# Side-chain changes in a minibinder designed against a Chitinophagaceae DNA-formamidopyrimidine glycosylase family protein

Target sequence: MPEGPSIIILKELLLPFKNRKVMAASGYAKIDIKNLLNKKITDIKSWGKHTLICFNGFTIRIHLMMFGSYRINEEKEKANPTLRLEFSKGERINFYTCAVKILEEPLDDI

Starting binder sequence: NEYEEELEYLVEENPEVAYQYLKNIEEYETYDKFSDEFFLSQIQKLKKKKDSPIVRKVKKKIKSVLSKLRRKRRRKNQ

Predicted structure:
Amino acid sequence: MPEGPSIIILKELLLPFKNRKVMAASGYAKIDIKNLLNKKITDIKSWGKHTLICFNGFTIRIHLMMFGSYRINEEKEKANPTLRLEFSKGERINFYTCAVKILEEPLDDI
Amino acid sequence: NEYEEELEYLVEENPEVAYQYLKNIEEYETYDKFSDEFFLSQIQKLKKKKDSPIVRKVKKKIKSVLSKLRRKRRRKNQ
């Protein structure tokens, strides 16, 4: 089980979610989670140690840091996600112990 | 150092994530990435913040982490 940014490129694992609509969002990240509902992911990018989940007009910037982890279509035992994004057909992206930030400038500022 | 900057950001901007981060420091015993002075400074910053359950939890956890770090360093220096 990888703890933090180990051997798997998160960007590649998230690419299948490009053009998918967020059907539900939750978590304890200090962002306006409600604004994520019904928004479609337009791109997945990486920049340094950051993963960018791009939408029209804003971007979620994920930084795993020393202890960050993620699960695709599964849940980490006994952990509440920092951010959970849910999609159709029961698919999910879960982030744990990550810095999560909203960037309002989706181009060139990354 | 980078790790102190990460935790400092979290304490200021997202105390819930800071709390989980601090629990992981204890679990993995990664004390060598942090100085005593750093944890003391974060406690002082938290005293200035509006009192809330999460602020209290983070402050208590930092004190616990600092105590464990100091015990481990004393044993290592003997």
């Amino acid at each position: 089980m990888p703890e933090g940014p180990s051997i798997i490129i998160l960007k590649e694992l998230l690419l299948p979610f490009k053009n998918r609509k967020v059907m539900a969002a939750s978590g304890y990240a200090k962002i306006d989670i409600k604004n994520l509902l019904n928004k479609k992911i337009t791109d997945i990018k990486s920049w340094g140690k950051h993963t960018l989940i791009c939408f029209n007009g804003f971007t979620i910037r994920i930084h795993l840091m020393m202890f960050g982890s993620y699960r695709i279509n599964e849940e980490k035992e006994k952990a509440n996600p920092t951010l959970r994004l849910e999609f159709s057909k029961g698919e999910r992206i879960n982030f744990y112990t990550c810095a999560v930030k909203i960037l309002e400038e989706p181009l060139d500022d990354i | 150092n980078e790790y102190e900057e990460e935790l400092e950001y979290l304490v200021e901007e997202n105390p819930e994530v800071a709390y989980q981060y601090l629990k992981n420091i204890e679990e993995y015993e990664t004390y060598d990435k942090f100085s005593d002075e750093f944890f003391l400074s974060q406690i002082q910053k938290l005293k200035k913040k509006k009192d809330s359950p999460i602020v209290r939890k983070v402050k208590k956890k930092i004190k616990s982490v600092l105590s464990k770090l100091r015990r481990k360093r004393r044993r290592k220096n003997q």

All structures and mutational effects described here were computed, not measured experimentally.

## The binder's helices and the target's loops

With R75K, the binder ended up with about the same predicted affinity as before, and the starting design remained the running best. Neither arginine nor lysine made steady contact with the target from this position in helix 4, and the exchange preserved the positive charge.

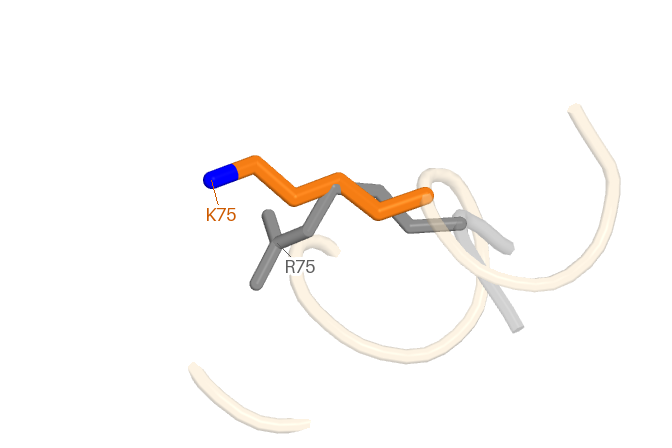
R75K, with the old side chain in gray and the new one in orange; target residues, blue in the close-ups, were too distant to be drawn here. Throughout, dashed lines are the polar contacts of just the one model drawn; the discussion ignores those that don't recur across predictions.

The Y21H mutant was classified by prediction as strongly affinity-reducing and was not kept. Binder Tyr21, in helix 2, had rested against the target loop residues Met65, Met66 and Phe67, whereas the histidine variant could not be placed reliably. A smaller, more polar ring was probably a poor cover for this hydrophobic patch.

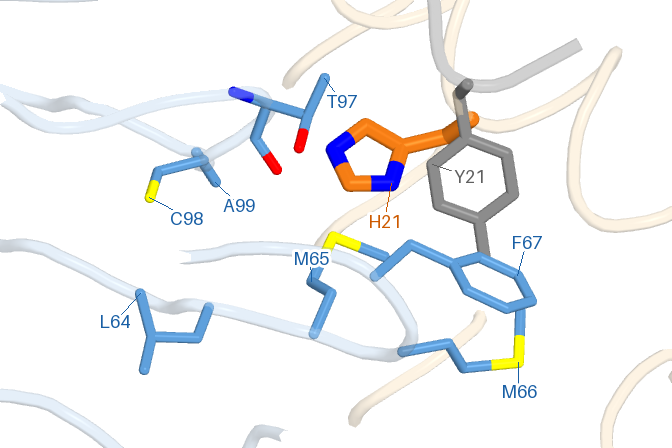
Y21H, with target residues including Met65, Met66, Phe67 and Thr97.

The E13W variant was expected to show far weaker binding than the running best and was dropped. Binder Glu13, in helix 1, had only grazed target Lys30, and with tryptophan no dependable binding arrangement emerged. The bulky indole may have crowded the interface, or the negative charge near the lysine may have been useful.

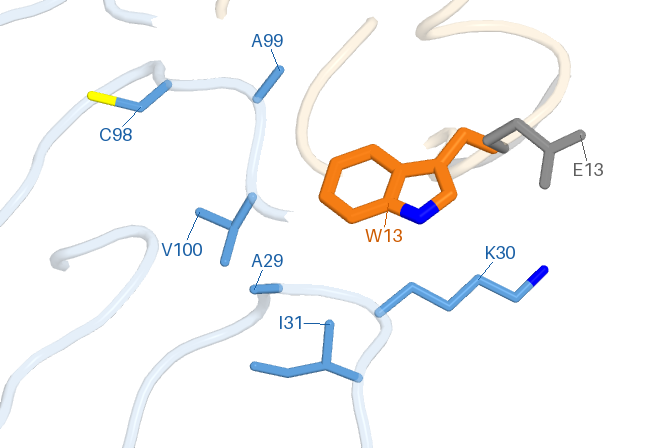
E13W laid onto the earlier design's pose, with target residues including Ala29, Lys30 and Ala99.

As for E6G with N24T, the binder ended up binding far worse in the prediction, and neither mutation was retained. Binder Glu6 in helix 1 had lain against target Met65, and binder Asn24 in helix 2 against target Phe67; the variant's placement was uncertain. Glycine removes a side chain and, like β-branched threonine, tends to destabilize helices, but the two effects could not be separated here.

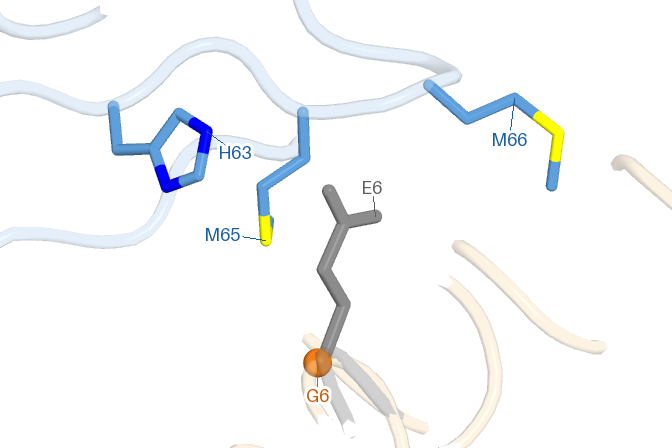
E6G laid onto the earlier design's pose, with target His63, Met65 and Met66.

The double mutant carrying Y3V and E13S, both in helix 1, was computed to be strongly affinity-reducing and was discarded. Binder Tyr3 had contacted target Met66, while Glu13 had brushed target Lys30. The new complex was too uncertain to assign contacts. Valine may have been too short to reach the methionine, although the loss of Glu13, shared with E13W, could also have been responsible.

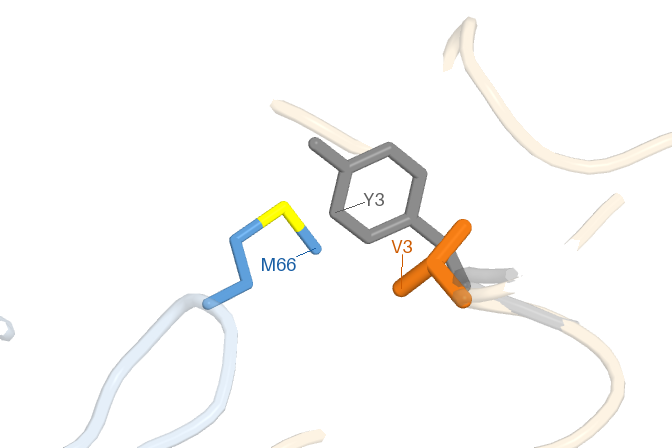
Y3V laid onto the earlier design's pose, with target Met66.

The E6N variant was predicted to bind far more weakly than the running best, which remained the starting design. Binder Glu6 had leaned on target Met65, whereas asparagine gave no well-defined complex. Glutamate's extra methylene may have supplied nonpolar surface for the methionine while holding the polar end farther away. Glycine, tried earlier, also lacked that reach and glutamate's preference for helices.

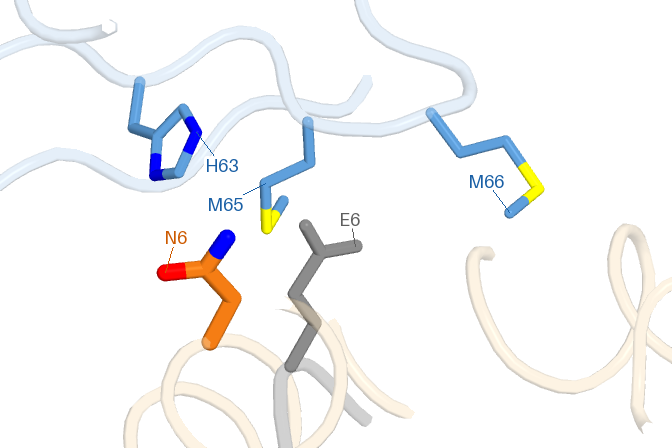
E6N, with target His63, Met65 and Met66.

With N24L, the binder ended up with far worse modelled binding, and the mutation was set aside. Binder Asn24 had sat against target Phe67, but the leucine variant had no trustworthy position on the target. Leucine ordinarily suits an aromatic neighbour, so the contacts did not explain the loss. Asparagine's shape or polarity may have mattered.

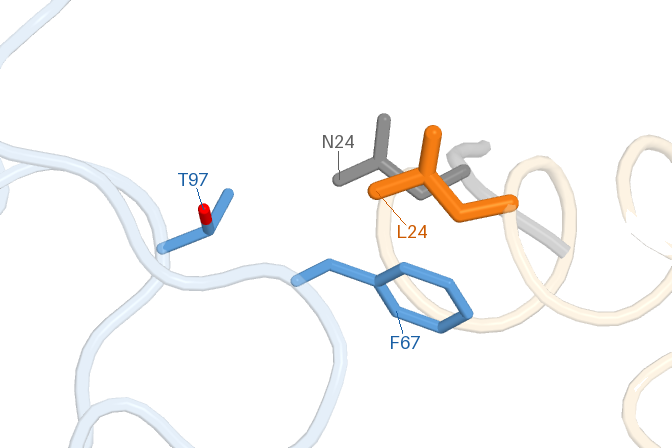
N24L, with target Phe67 and Thr97.

The V17Y mutant was classed as strongly affinity-reducing in the computation and was not adopted. Binder Val17, in helix 2, had fitted against target Tyr28 and Thr97, and with tyrosine the binding mode became uncertain. A space suited to a compact hydrophobic group probably could not accommodate the much larger ring.

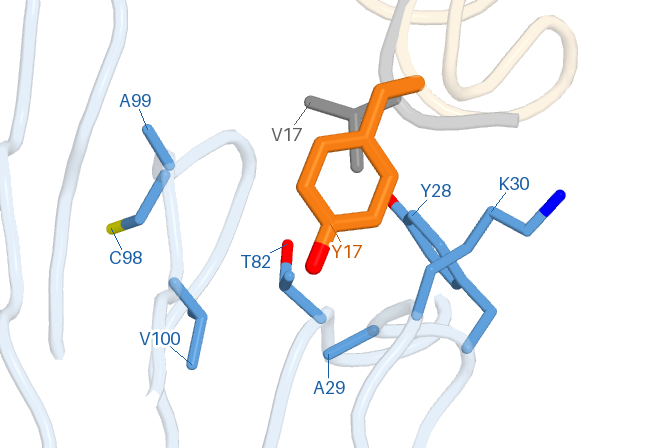
V17Y, with target residues including Tyr28, Lys30, Thr82 and Cys98.

## Binder helix 2 and target Phe67

The I25V variant was expected to show stronger binding than the running best and replaced it. Valine, one carbon smaller, kept the contact that binder Ile25 had made with target Phe67. Elsewhere, binder Tyr3 gained contact with Phe67, while binder Tyr21 and Phe34 lost theirs with target Met66. The shorter side chain may have let the helices settle more closely around the phenyl ring.

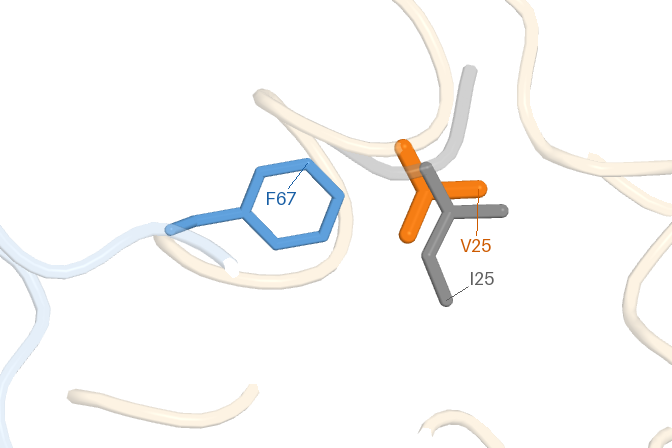
I25V, with target Phe67.

As for Y21F with Y28M, made on the I25V background, the binder ended up with far lower predicted affinity, and both were dropped. Binder Tyr21 had touched target Met65 and Phe67, and binder Tyr28 had also met Phe67. The variant could not be positioned with confidence. Losing the hydroxyl at position 21, the aromatic ring at position 28, or both could have caused the decline.

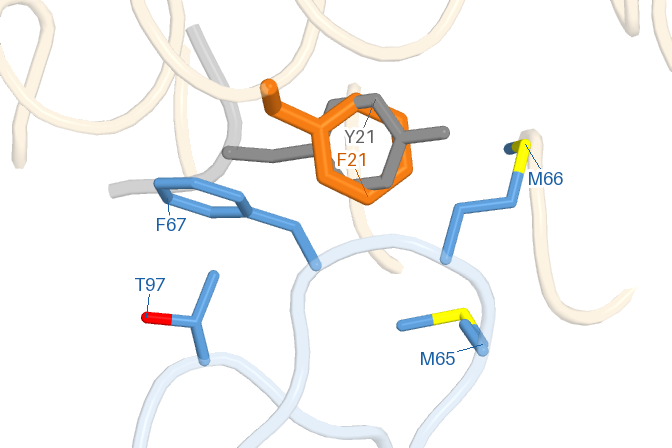
Y21F, with target Met65, Met66, Phe67 and Thr97.

The K23E mutant was classified by prediction as affinity-enhancing and joined I25V in the running best. Neither residue at this helix 2 position contacted the target steadily, but interactions appeared elsewhere. Binder Tyr9 met target Lys101, binder Asn14 formed a hydrogen bond to the backbone of target Tyr28, and binder Glu16 formed a salt bridge with target Lys30. The charge reversal presumably acted indirectly, perhaps by adjusting how the helices sat together.

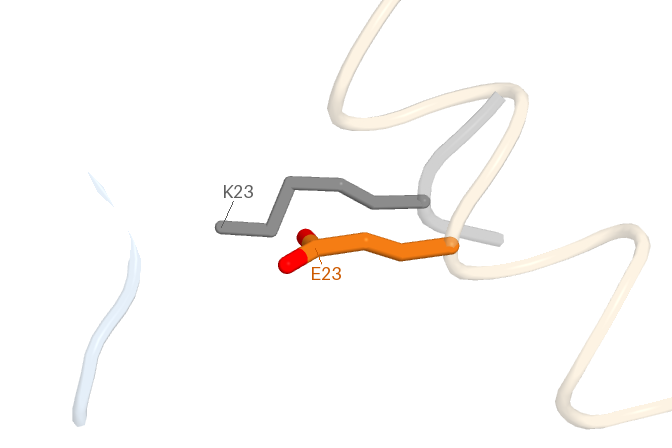
K23E, with no target residue close enough to be drawn.

The variant combining V25L and Y28I was expected to bind far more weakly than the running best and was not kept. Both binder positions still touched target Phe67. However, binder Tyr3 lost its contact with that ring and binder Tyr21 regained target Met66, partly reversing the rearrangement seen with I25V. This fitted a preference for valine over the larger isoleucine or leucine at position 25, although removal of the aromatic ring at position 28 may have mattered as much.

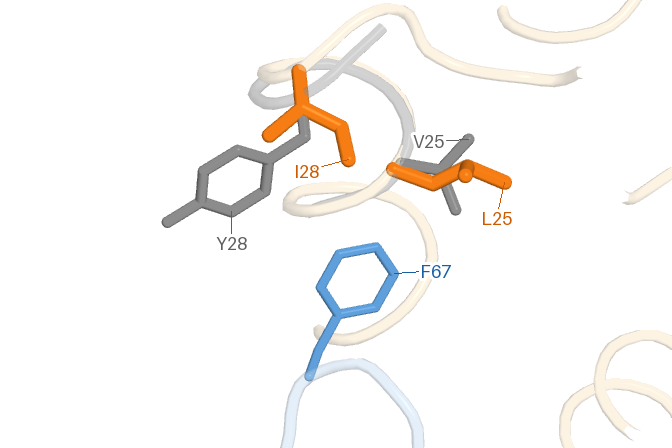
Y28I and V25L, with target Phe67.

When Y21H was made on the background of I25V and K23E, the binder ended up binding far worse in the model, and tyrosine was retained. Binder Tyr21 now lay against target Phe67 and Thr97, and histidine again left the complex poorly defined. The same result on both backgrounds suggested that this site needed the larger, more hydrophobic ring.

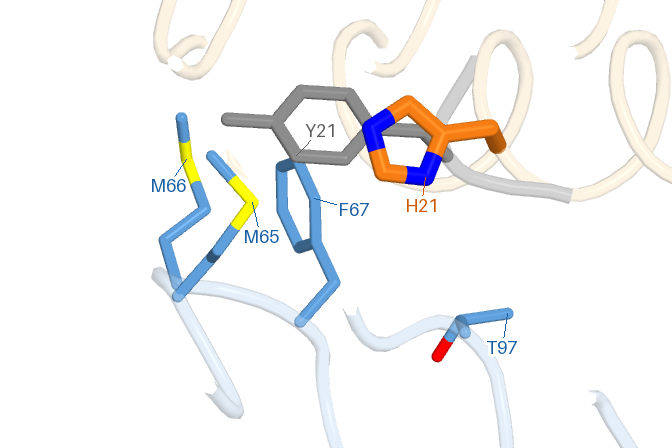
Y21H, with target Met65, Met66, Phe67 and Thr97.

## Polar positions in binder helices 1 and 2 and the following loop

The E16M mutant was computed to be affinity-reducing and was not carried forward. Methionine preserved the contact that binder Glu16, in helix 2, had made with target Tyr28, but it could not form the salt bridge with target Lys30. Loss of that charge pair probably accounted for the decline, with the more hydrophobic side chain failing to compensate.

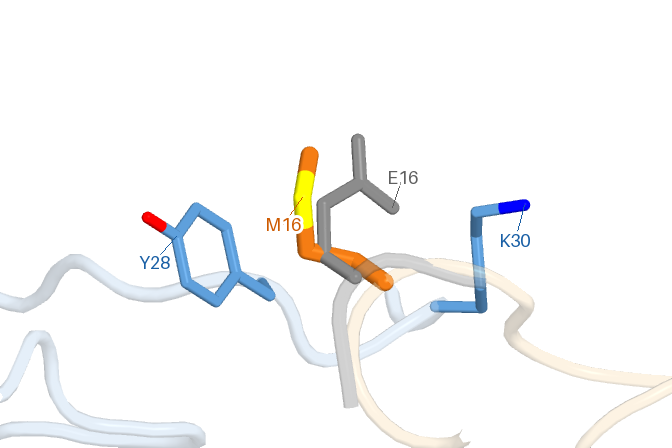
E16M, with target Tyr28 and Lys30.

The T30D variant was predicted to bind on par with the running best, which stayed unchanged. Both threonine and aspartate at this binder loop position only skimmed target Phe67. So marginal a contact probably left the new charge exposed to solvent, where it had little effect.

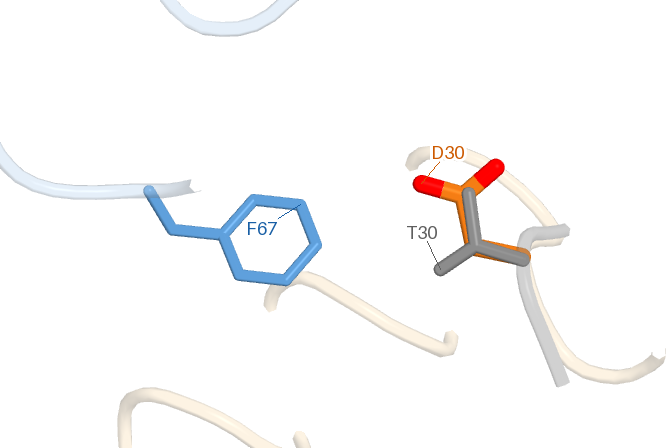
T30D, with target Phe67.

As for E4K with E29Q, the binder ended up with better predicted binding, and the pair entered the running best. Neither position 4 in helix 1 nor position 29 in the loop after helix 2 contacted the target steadily, before or after mutation, so direct contacts did not explain the gain. Both mutations made the binder more positive and may have altered its internal or long-range electrostatics, but neither was tested alone.

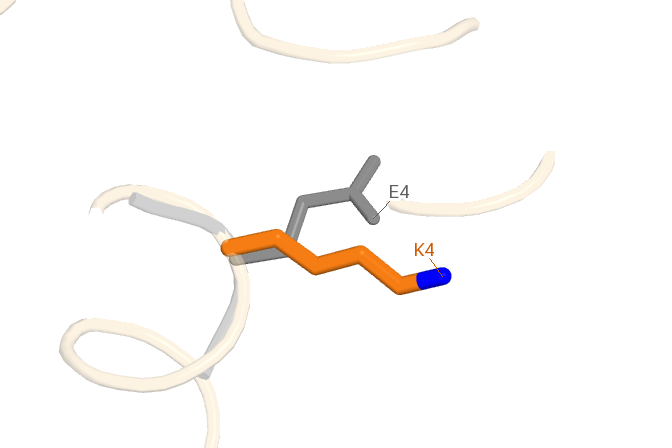
E4K, with no target residue near enough to be shown.

## The interface as a whole

The best design overall carried E4K, K23E, I25V and E29Q. It was predicted to bind far better than the starting design, and its interface was modelled with confidence.

Final binder sequence: NEYKEELEYLVEENPEVAYQYLENVEEYQTYDKFSDEFFLSQIQKLKKKKDSPIVRKVKKKIKSVLSKLRRKRRRKNQ

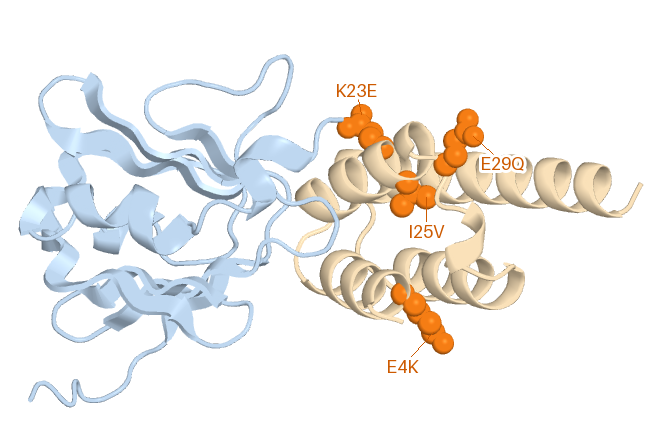
The whole final complex, with the target in pale blue, the binder in pale orange and the side chains changed by E4K, K23E, I25V and E29Q as orange spheres.

The predictions favored a close fit around the target's hydrophobic loop of Met65, Met66 and Phe67. Binder Tyr3, Tyr21, Asn24, Val25 and Tyr28 surrounded Phe67, with binder Tyr28 also reaching target Met1. Binder Glu2, Tyr3, Glu6 and Leu10 covered the methionines, and Glu6 formed a hydrogen bond to the Met66 backbone. Single mutations supported glutamate at binder position 6, tyrosine at 21, asparagine at 24 and compact valines at 25 and 17, the latter lying against target Thr82 and Thr97. Support for aromatic rings at binder positions 3 and 28 came only from paired mutations and was less certain.

Around this patch, the predictions favored complementary polar groups. Binder Glu2 and Glu16 formed salt bridges with target Lys49 and Lys30, respectively, while binder Asn14 and Gln20 formed hydrogen bonds to the backbones of target Tyr28 and Asn80. Of these binder residues, only Glu16 was tested. Away from direct contact, glutamate at binder position 23 and the combination of Lys4 and Gln29 were preferred.

The binder changes that the predictions disfavored were large aromatic residues at positions 13 and 17, a shorter side chain at 6, histidine at 21, leucine at 24, loss of the negative charge at 16 and, probably, side chains larger than valine at 25.